# Engineering a nanobody against Csm3

The target was the bacterial CRISPR/Cas system CSM-associated protein Csm3, from group 7 of the RAMP superfamily.

Target sequence: MSKLTYKIDFFSDWHMGTGLSSGSDADLLVIKDKNGLPFIPGKTLKGLFKDAAKDLLDAHYLDTNFIREVFGVDSTENSDEESIPGKAFFSNAELSDNVKKLLKDNTTHIYRRISSTAIEKNGQAKEHSLRTFEVTVPLTLYATIENIPASVNIDTLIACMKMIKRIGTGRNRGFGRCEFSKHP

Starting nanobody, numbered sequentially rather than by an antibody scheme: QVQLQESGGGLVQAGGSLRLSCAASGRTISDYIMGWFRQAPGKEREFVAAILSDDGLTNYADSVKGRFTISRDNAKNTVYLQMNSLKPEDTAVYYCAAKGNEIGSPKYPYWGQGTQVTVSS

Computed backbone of the complex, before any changes:
């Protein structure tokens, strides 16, 4: 079992909401830890890596055994032997410890609120239609993938990283642009 | 949107070498996973090699590992397949293909017209 440390560099504002399927845009706030700091849940990162792996399977870059070993599969119904979730553990992505210390008492500069108004058919702004949408500014987060099976080629996980170009909501507004890379 | 044109095919003796080229136009290949596929008569098209947008990230079918090398030249907007130690079993039409390099991209939607490689015994 091995470990891979990686970083996520954001190049645009980004929005990681409190729920993946929230229906309200007017009051959407970003997820924060107990200290008001931004992070990306490991469950979200695992899902993004799995989606990247499925794309690479379609590209003939990897096989189904990679997906089974890293992400797991549901057990068969007729066996109570080892219903195993995937073997790899995806940590949350977080700010570095140094940056966390710098921001602990002043987080106002890393969040912005973006307001918009509805436009009426005549092209004029609709009165009292102001909506707010919170974003996090561009920054770098750090994460790990742990318990990587010895049979898994790390280069394949790095290939998955290269497939992930955006995180969060608001992609058609230019939010969430990022780059994943291996970190020593 | 991206248009692909293969070249470099031909007749070669077993044990010989050929280099296939895939010239791209309309879009830069740096935005794509590039692949080579081949189809022998009466057989289904099969995967040969792929290169991600980074030259260091490649994959090969087991049947060609150690003999074939895929590479790219972003300045010439061209992908190559160096084929060494050719065998009669390598005889096929070779196709270049492109897939977007983001999650959710279609499965290789762009293809060239193919180039014939024939390996004589």
């Amino acid at each position: 079992m091995s470990k891979l440390t990686y970083k996520i560099d954001f190049f645009s504002d980004w929005h990681m909401g409190t729920g993946l399927s929230s229906g309200s845009d007017a009051d959407l706030l970003v997820i924060k830890d107990k200290n008001g700091l931004p992070f990306i849940p490991g469950k979200t990162l695992k899902g993004l890596f799995k989606d990247a792996a499925k794309d690479l399977l379609d590209a003939h870059y990897l096989d189904t055994n990679f997906i089974r070993e890293v992400f797991g599969v549901d057990s068969t119904e007729n066996s109570d032997e080892e219903s195993i979730p995937g073997k790899a553990f995806f940590s949350n992505a977080e700010l570095s410890d140094n940056v966390k210390k710098l921001l602990k008492d002043n987080t106002t500069h890393i969040y912005r609120r973006i307001s918009s108004t509805a436009i009426e058919k005549n092209g004029q702004a609709k009165e009292h239609s102001l909506r707010t949408f919170e974003v996090t500014v561009p920054l770098t987060l750090y994460a790990t993938i742990e318990n990587i099976p010895a049979s898994v080629n790390i280069d394949t996980l790095i290939a998955c990283m290269k497939m992930i170009k955006r995180i969060g909501t608001g992609r058609n507004r230019g939010f969430g642009r990022c780059e994943f890379s291996k970190h020593p | 949107q991206v248009q692909l044109q293969e070249s470099g095919g031909g007749l070669v003796q077993a044990g010989g070498s050929l280099r296939l080229s895939c010239a791209a136009s309309g879009r830069t290949i740096s935005d794509y996973i590039m692949g080579w596929f081949r189809q022998a008569p009466g057989k289904e098209r099969e995967f040969v090699a792929a290169i991600l947008s980074d030259d260091g990230l490649t994959n090969y079918a087991d049947s060609v590992k150690g003999r074939f090398t895929i590479s790219r030249d972003n300045a010439k907007n061209t992908v190559y397949l160096q084929m060494n130690s050719l065998k009669p079993e390598d005889t096929a039409v070779y196709y270049c293909a492109a897939k977007g390099n983001e999650i959710g991209s279609p499965k290789y939607p762009y293809w060239g017209q193919g180039t014939q490689v024939t390996v004589s015994s």

Every structure and change in binding described here was predicted by a computational model, and none was measured.

## Step 1: I103W

Replacing I103 in the nanobody's CDR3 with tryptophan was predicted to weaken binding greatly compared with the starting design, which served as the first reference. The isoleucine had nestled among target D51, A52, M163 and I164. With tryptophan, the model could not place the nanobody reliably, so there were no new contacts to examine. The indole ring was probably too large for a site that suited a compact aliphatic side chain.

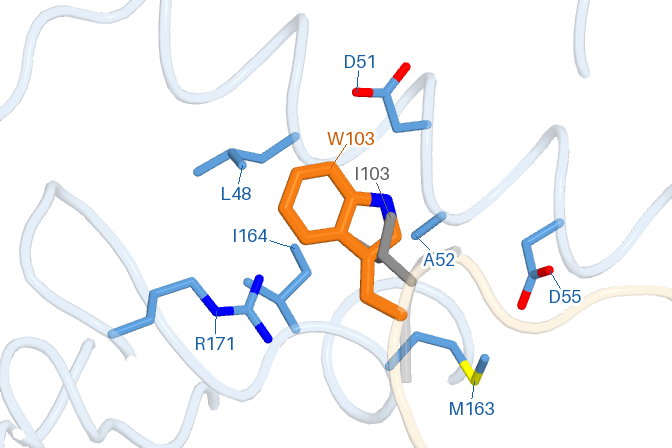
I103W beside target residues including D51, A52, M163 and I164, with the old side chain in gray, the new one in orange and the target's residues in blue. Each close-up shows one of several predicted models, with close polar atoms joined by dashes; the discussion ignores those that don't recur across predictions.

## Step 2: I103F

A smaller aromatic substitution, I103F, also brought a large predicted loss. The phenylalanine kept none of the isoleucine's packing and found no lasting partner elsewhere on the target. Together, the two substitutions suggested that this site could not accommodate a rigid ring, however hydrophobic. I103 was retained.

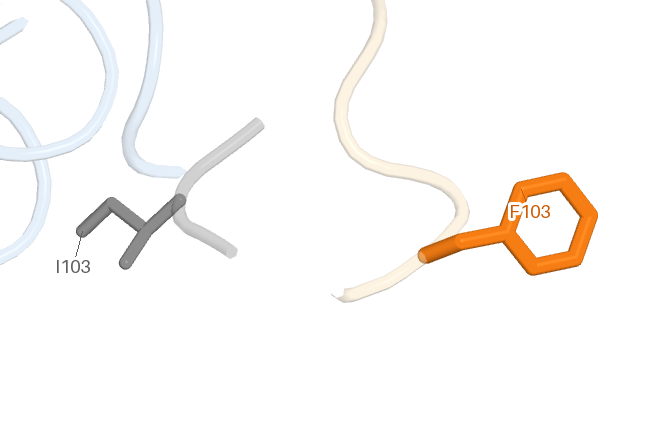
I103F, with the old binder laid onto the new pose and no target residue near enough to be drawn.

## Step 3: Y108N

The CDR3 substitution Y108N was predicted to strengthen binding, and the variant became the reference. The tyrosine had rested against target A59 and hydrogen-bonded to its backbone, whereas the asparagine made no persistent contact.

The nanobody, however, settled into a different pose. Its I33 gained a backbone hydrogen bond to target Y61, and both its I33 and F37 now packed against that tyrosine. In exchange, nanobody F47, L52 and L57 lost contact with target H60, Y61 and A59's fellow alanine A159, respectively. The benefit therefore seemed indirect: removing a bulky side chain may have let the nanobody fit more closely around target Y61.

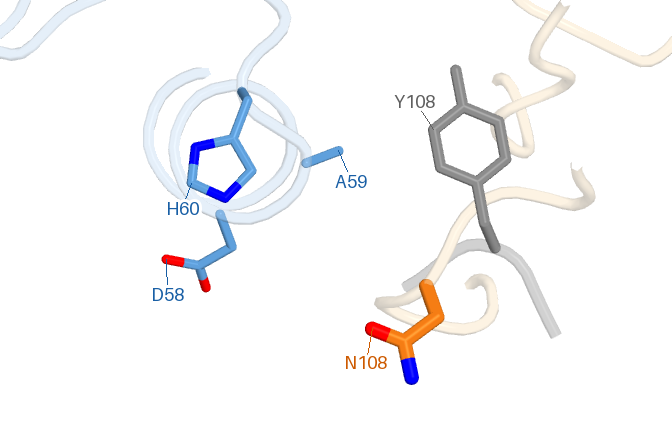
Y108N beside target D58, A59 and H60.

## Step 4: L52P

In CDR2, L52P gave a predicted loss against the new reference and was set aside. The leucine had lain against D155, T156 and A159 on a target helix, and proline held none of these contacts. Nanobody N59 gained a hydrogen bond to target T156, but the backbone hydrogen bond from nanobody T58 to target N153 disappeared, as did the salt bridge from nanobody K99 to target D55. Proline probably offered too little reach, and its constrained backbone may also have disturbed the loop.

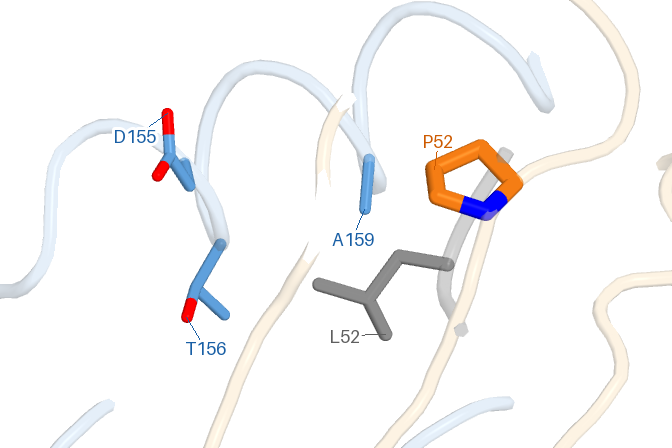
L52P beside target D155, T156 and A159.

## Step 5: L52K

Lysine at the same position, L52K, was likewise predicted to weaken binding, leaving the reference unchanged. It still touched target A159 but traded D155 and T156 for packing and a backbone hydrogen bond with target Y61. The pose moved, and nanobody I33 lost its hydrogen bond to Y61 while nanobody F37 lost its packing there. A flexible, charged side chain appeared less suited than leucine to covering this patch of helix, despite the acidic D155 nearby.

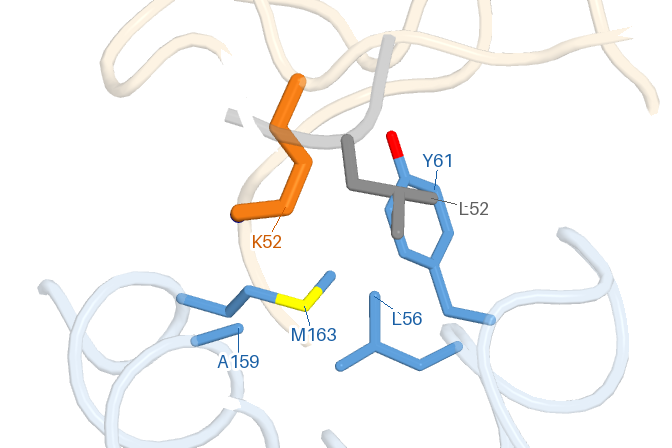
L52K beside target L56, Y61, A159 and M163, with the old binder laid onto the new pose.

## Step 6: G104P

Predicted binding was essentially unchanged by G104P in CDR3. The glycine had only grazed target D55, and the proline only grazed target R171. The neighboring nanobody residues I103 and S105 gained packing and a hydrogen bond, respectively, with target D55, but these additions brought no clear benefit. The reference kept its glycine.

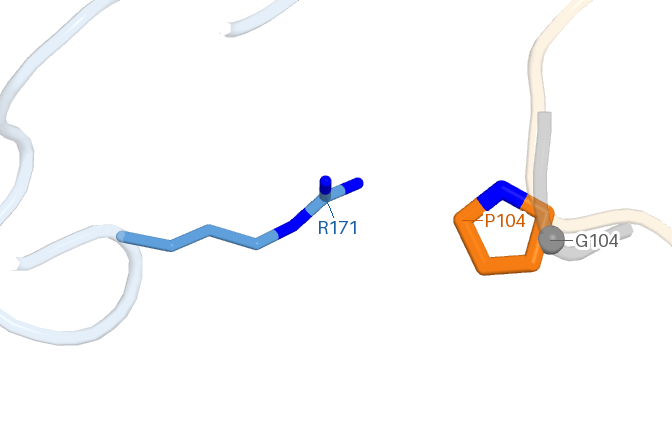
G104P beside target R171.

## Step 7: N101L

A predicted loss followed N101L, also in CDR3, and the substitution was dropped. The asparagine had lightly touched target K162, M163 and K165, while the leucine brushed only M163. Elsewhere, target M163 lost both its packing with nanobody I33 and its backbone-to-backbone hydrogen bond with nanobody I103. The asparagine may thus have supported the shape of the loop, a role that a residue can play with little direct contact.

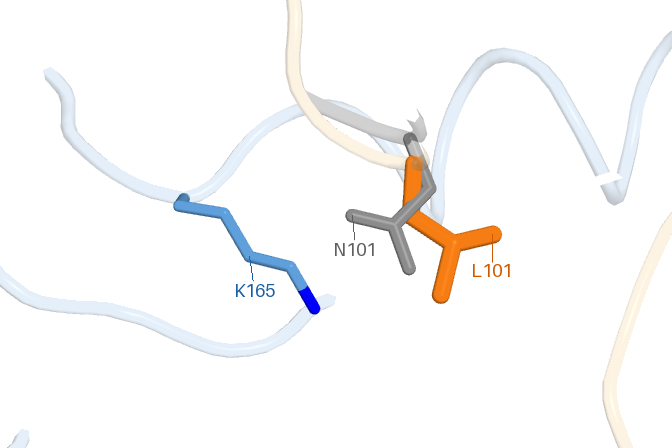
N101L beside target K165.

## Step 8: D55E

Lengthening the nanobody's own D55 in CDR2, through D55E, left predicted binding about where it was. Aspartate and glutamate each formed a salt bridge with target K162. The flexible lysine could presumably meet a carboxylate at either distance, and the aspartate stayed in the reference.

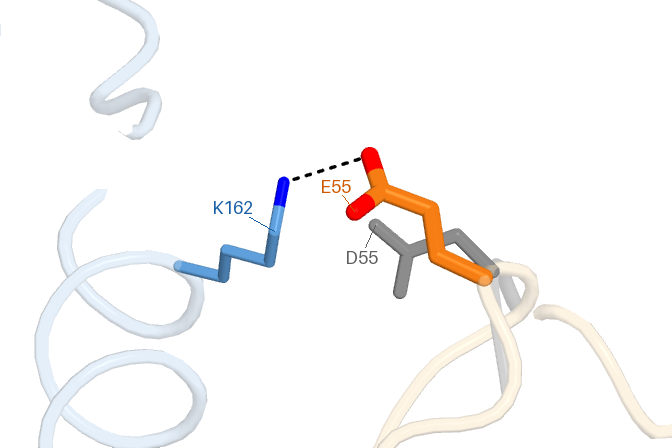
Nanobody D55E beside target K162.

## Step 9: L52F

The substitution L52F produced a predicted gain and joined Y108N in the reference. Phenylalanine packed against target D155, T156 and A159, just as leucine had, so the identity of the partners did not explain the improvement. Its broad ring plausibly covered the same short side chains more fully. This reading also fitted proline and lysine, each of which had given up some or all of that patch.

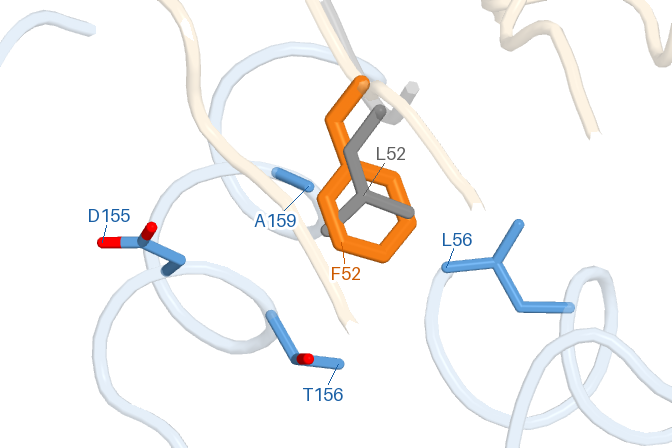
L52F beside target L56, D155, T156 and A159.

## Step 10: G35R

Introducing arginine into CDR1 with G35R was predicted to weaken binding sharply, and the glycine was kept. It had made only glancing contact with target Y61, while the arginine lay against target A59. Nanobody I33 and F37 both lost their hold on Y61, and new contacts from nanobody F52, L57 and N59 did not compensate. The likely value of glycine was the room it left for the target's tyrosine ring.

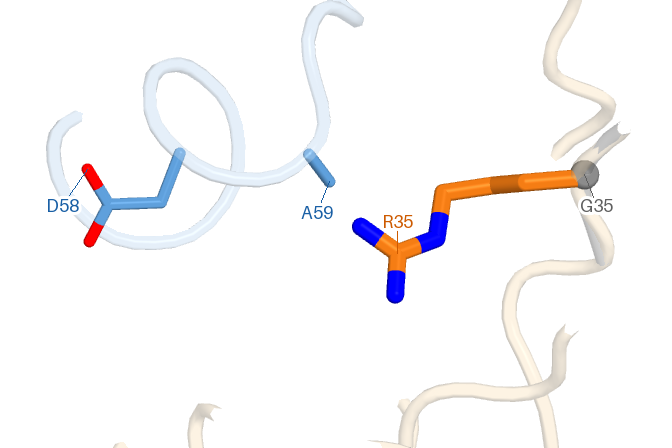
G35R beside target D58 and A59, with the old binder laid onto the new pose.

## Step 11: D55E

Repeated in the reference that now contained F52, nanobody D55E again made no appreciable difference to predicted binding and was not adopted. The salt bridge to target K162 persisted. The larger ring nearby had apparently created no preference for a longer acidic side chain.

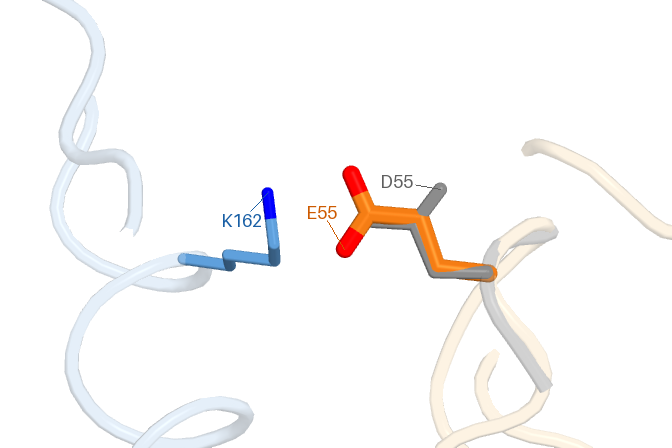
Nanobody D55E in the F52 background, beside target K162.

## Step 12: L57T

The CDR2 substitution L57T was predicted to be roughly neutral. Leucine had contacted target D155, I158 and K162, and the shorter threonine kept the first two. Meanwhile, nanobody N59 gained a hydrogen bond to the backbone of target Y61. Either these changes offset each other or the packing against K162 mattered little. L57 remained in the reference.

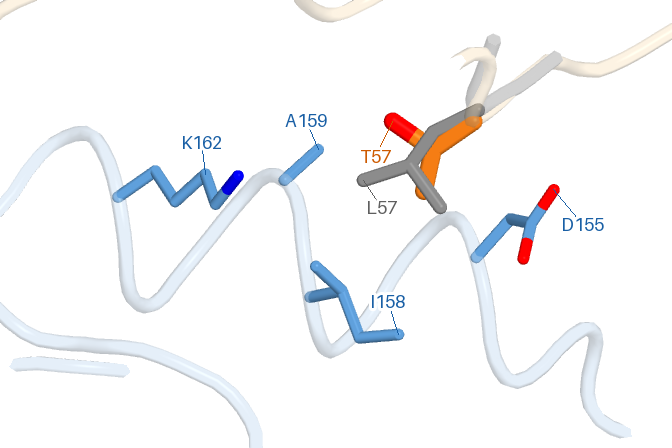
L57T beside target D155, I158, A159 and K162.

## Step 13: D55S

Removing a negative charge from the nanobody with D55S caused a large predicted loss, so the reference stood. The salt bridge to target K162 vanished, and serine found no stable partner. Nanobody F52 also left target D155 and T156 and picked up target L56, while a new salt bridge from nanobody D54 to target K165 failed to make up the difference. Since glutamate had twice been tolerated, the important feature at position 55 appeared to be the carboxylate.

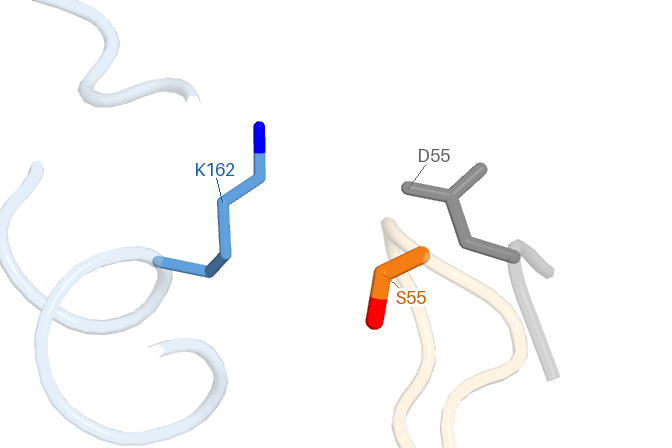
Nanobody D55S beside target K162.

## Step 14: M34Y

Neither a clear gain nor a clear loss was predicted for M34Y in CDR1, which was not carried forward. Methionine and tyrosine alike only skimmed target Y61. Nanobody F52 exchanged target D155 for L56, and nanobody N59 gained a hydrogen bond to the backbone of target Y61. The side chain at this position usually faces a nanobody's core, which may explain its small influence on the interface.

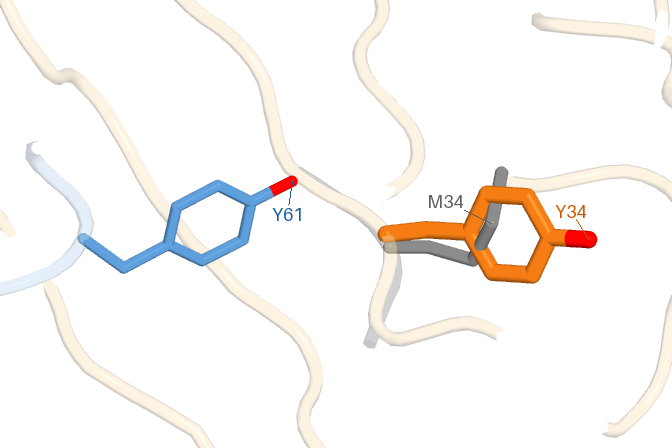
M34Y beside target Y61.

## Step 15: K99F

In CDR3, K99F was predicted to weaken binding severely and was discarded. The lysine had formed a salt bridge with target D55 and packed against target D55, A59 and Y61. Phenylalanine instead met target L102 in a shifted pose, in which nanobody I33 and F37 lost their contacts with Y61. Lysine probably suited the site because it combined a slender hydrocarbon stem with a positive tip, although this substitution could not separate shape from charge.

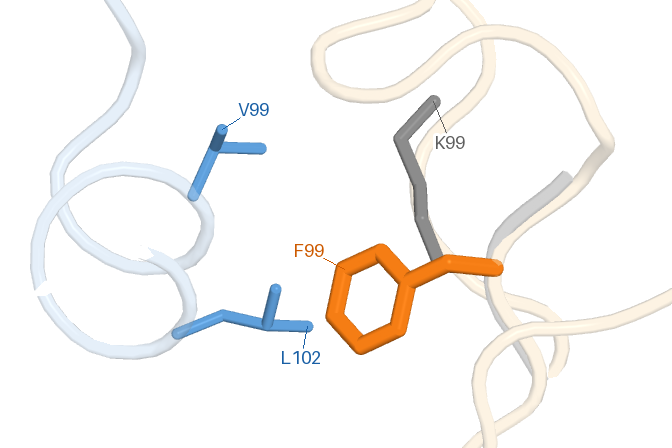
K99F beside target V99 and L102, with the old binder laid onto the new pose.

## Step 16: I33L

The conservative CDR1 substitution I33L had little predicted effect, and the reference was retained. Leucine preserved the backbone hydrogen bond to target Y61 and the packing against target M163. It no longer packed against Y61, while nanobody N59 gained a hydrogen bond to that residue's backbone. The tolerance was consistent with the similar size of the two side chains and with a hydrogen bond that required neither of them.

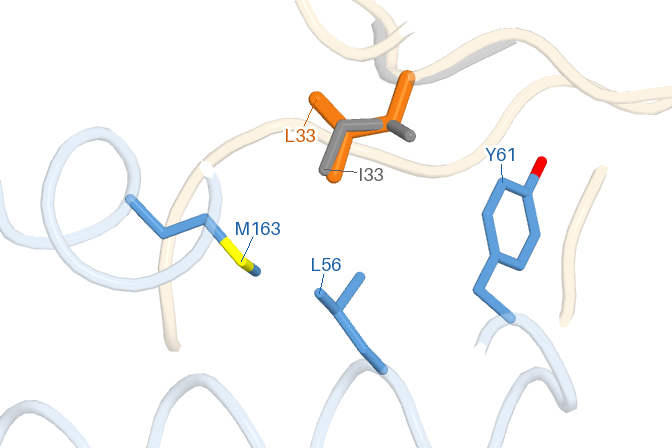
I33L beside target L56, Y61 and M163.

## The final design and the target's preferences

The best design combined Y108N and L52F. It was predicted to bind more strongly than the starting nanobody, and its interface was modelled with confidence.

Final sequence: QVQLQESGGGLVQAGGSLRLSCAASGRTISDYIMGWFRQAPGKEREFVAAIFSDDGLTNYADSVKGRFTISRDNAKNTVYLQMNSLKPEDTAVYYCAAKGNEIGSPKNPYWGQGTQVTVSS

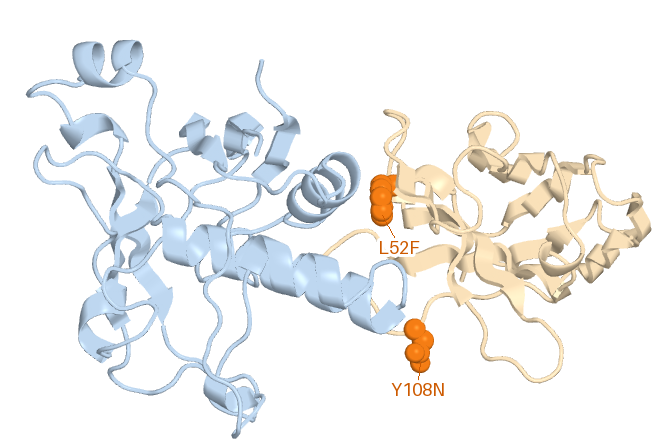
The final complex, with the target in pale blue, the nanobody in pale orange and the side chains changed by L52F and Y108N as orange spheres.

The predictions favored a binder that enclosed target Y61, here with nanobody I33, F37, F47, A50 and K99, and with backbone hydrogen bonds from I33 and A97. This arrangement appeared when asparagine replaced tyrosine at nanobody position 108, and it seemed to need the space left by G35. Either isoleucine or leucine served at position 33.

Two further sites favored hydrophobic side chains of different shapes. The helical patch of target D155, T156 and A159 did best with phenylalanine at nanobody position 52, whereas the site formed by target D51, A52, M163 and I164 preferred the compact isoleucine at position 103. Charge pairs completed the interface, with an aspartate or glutamate at nanobody position 55 facing target K162, and nanobody K99 facing target D55.

On the nanobody, the predictions argued against aromatic rings at 99 or 103, proline or lysine at 52, arginine at 35, loss of the negative charge at 55, and leucine in place of N101. Even residues that scarcely met the target, such as G35 and N101, appeared worth preserving for the contacts they allowed their neighbors to make.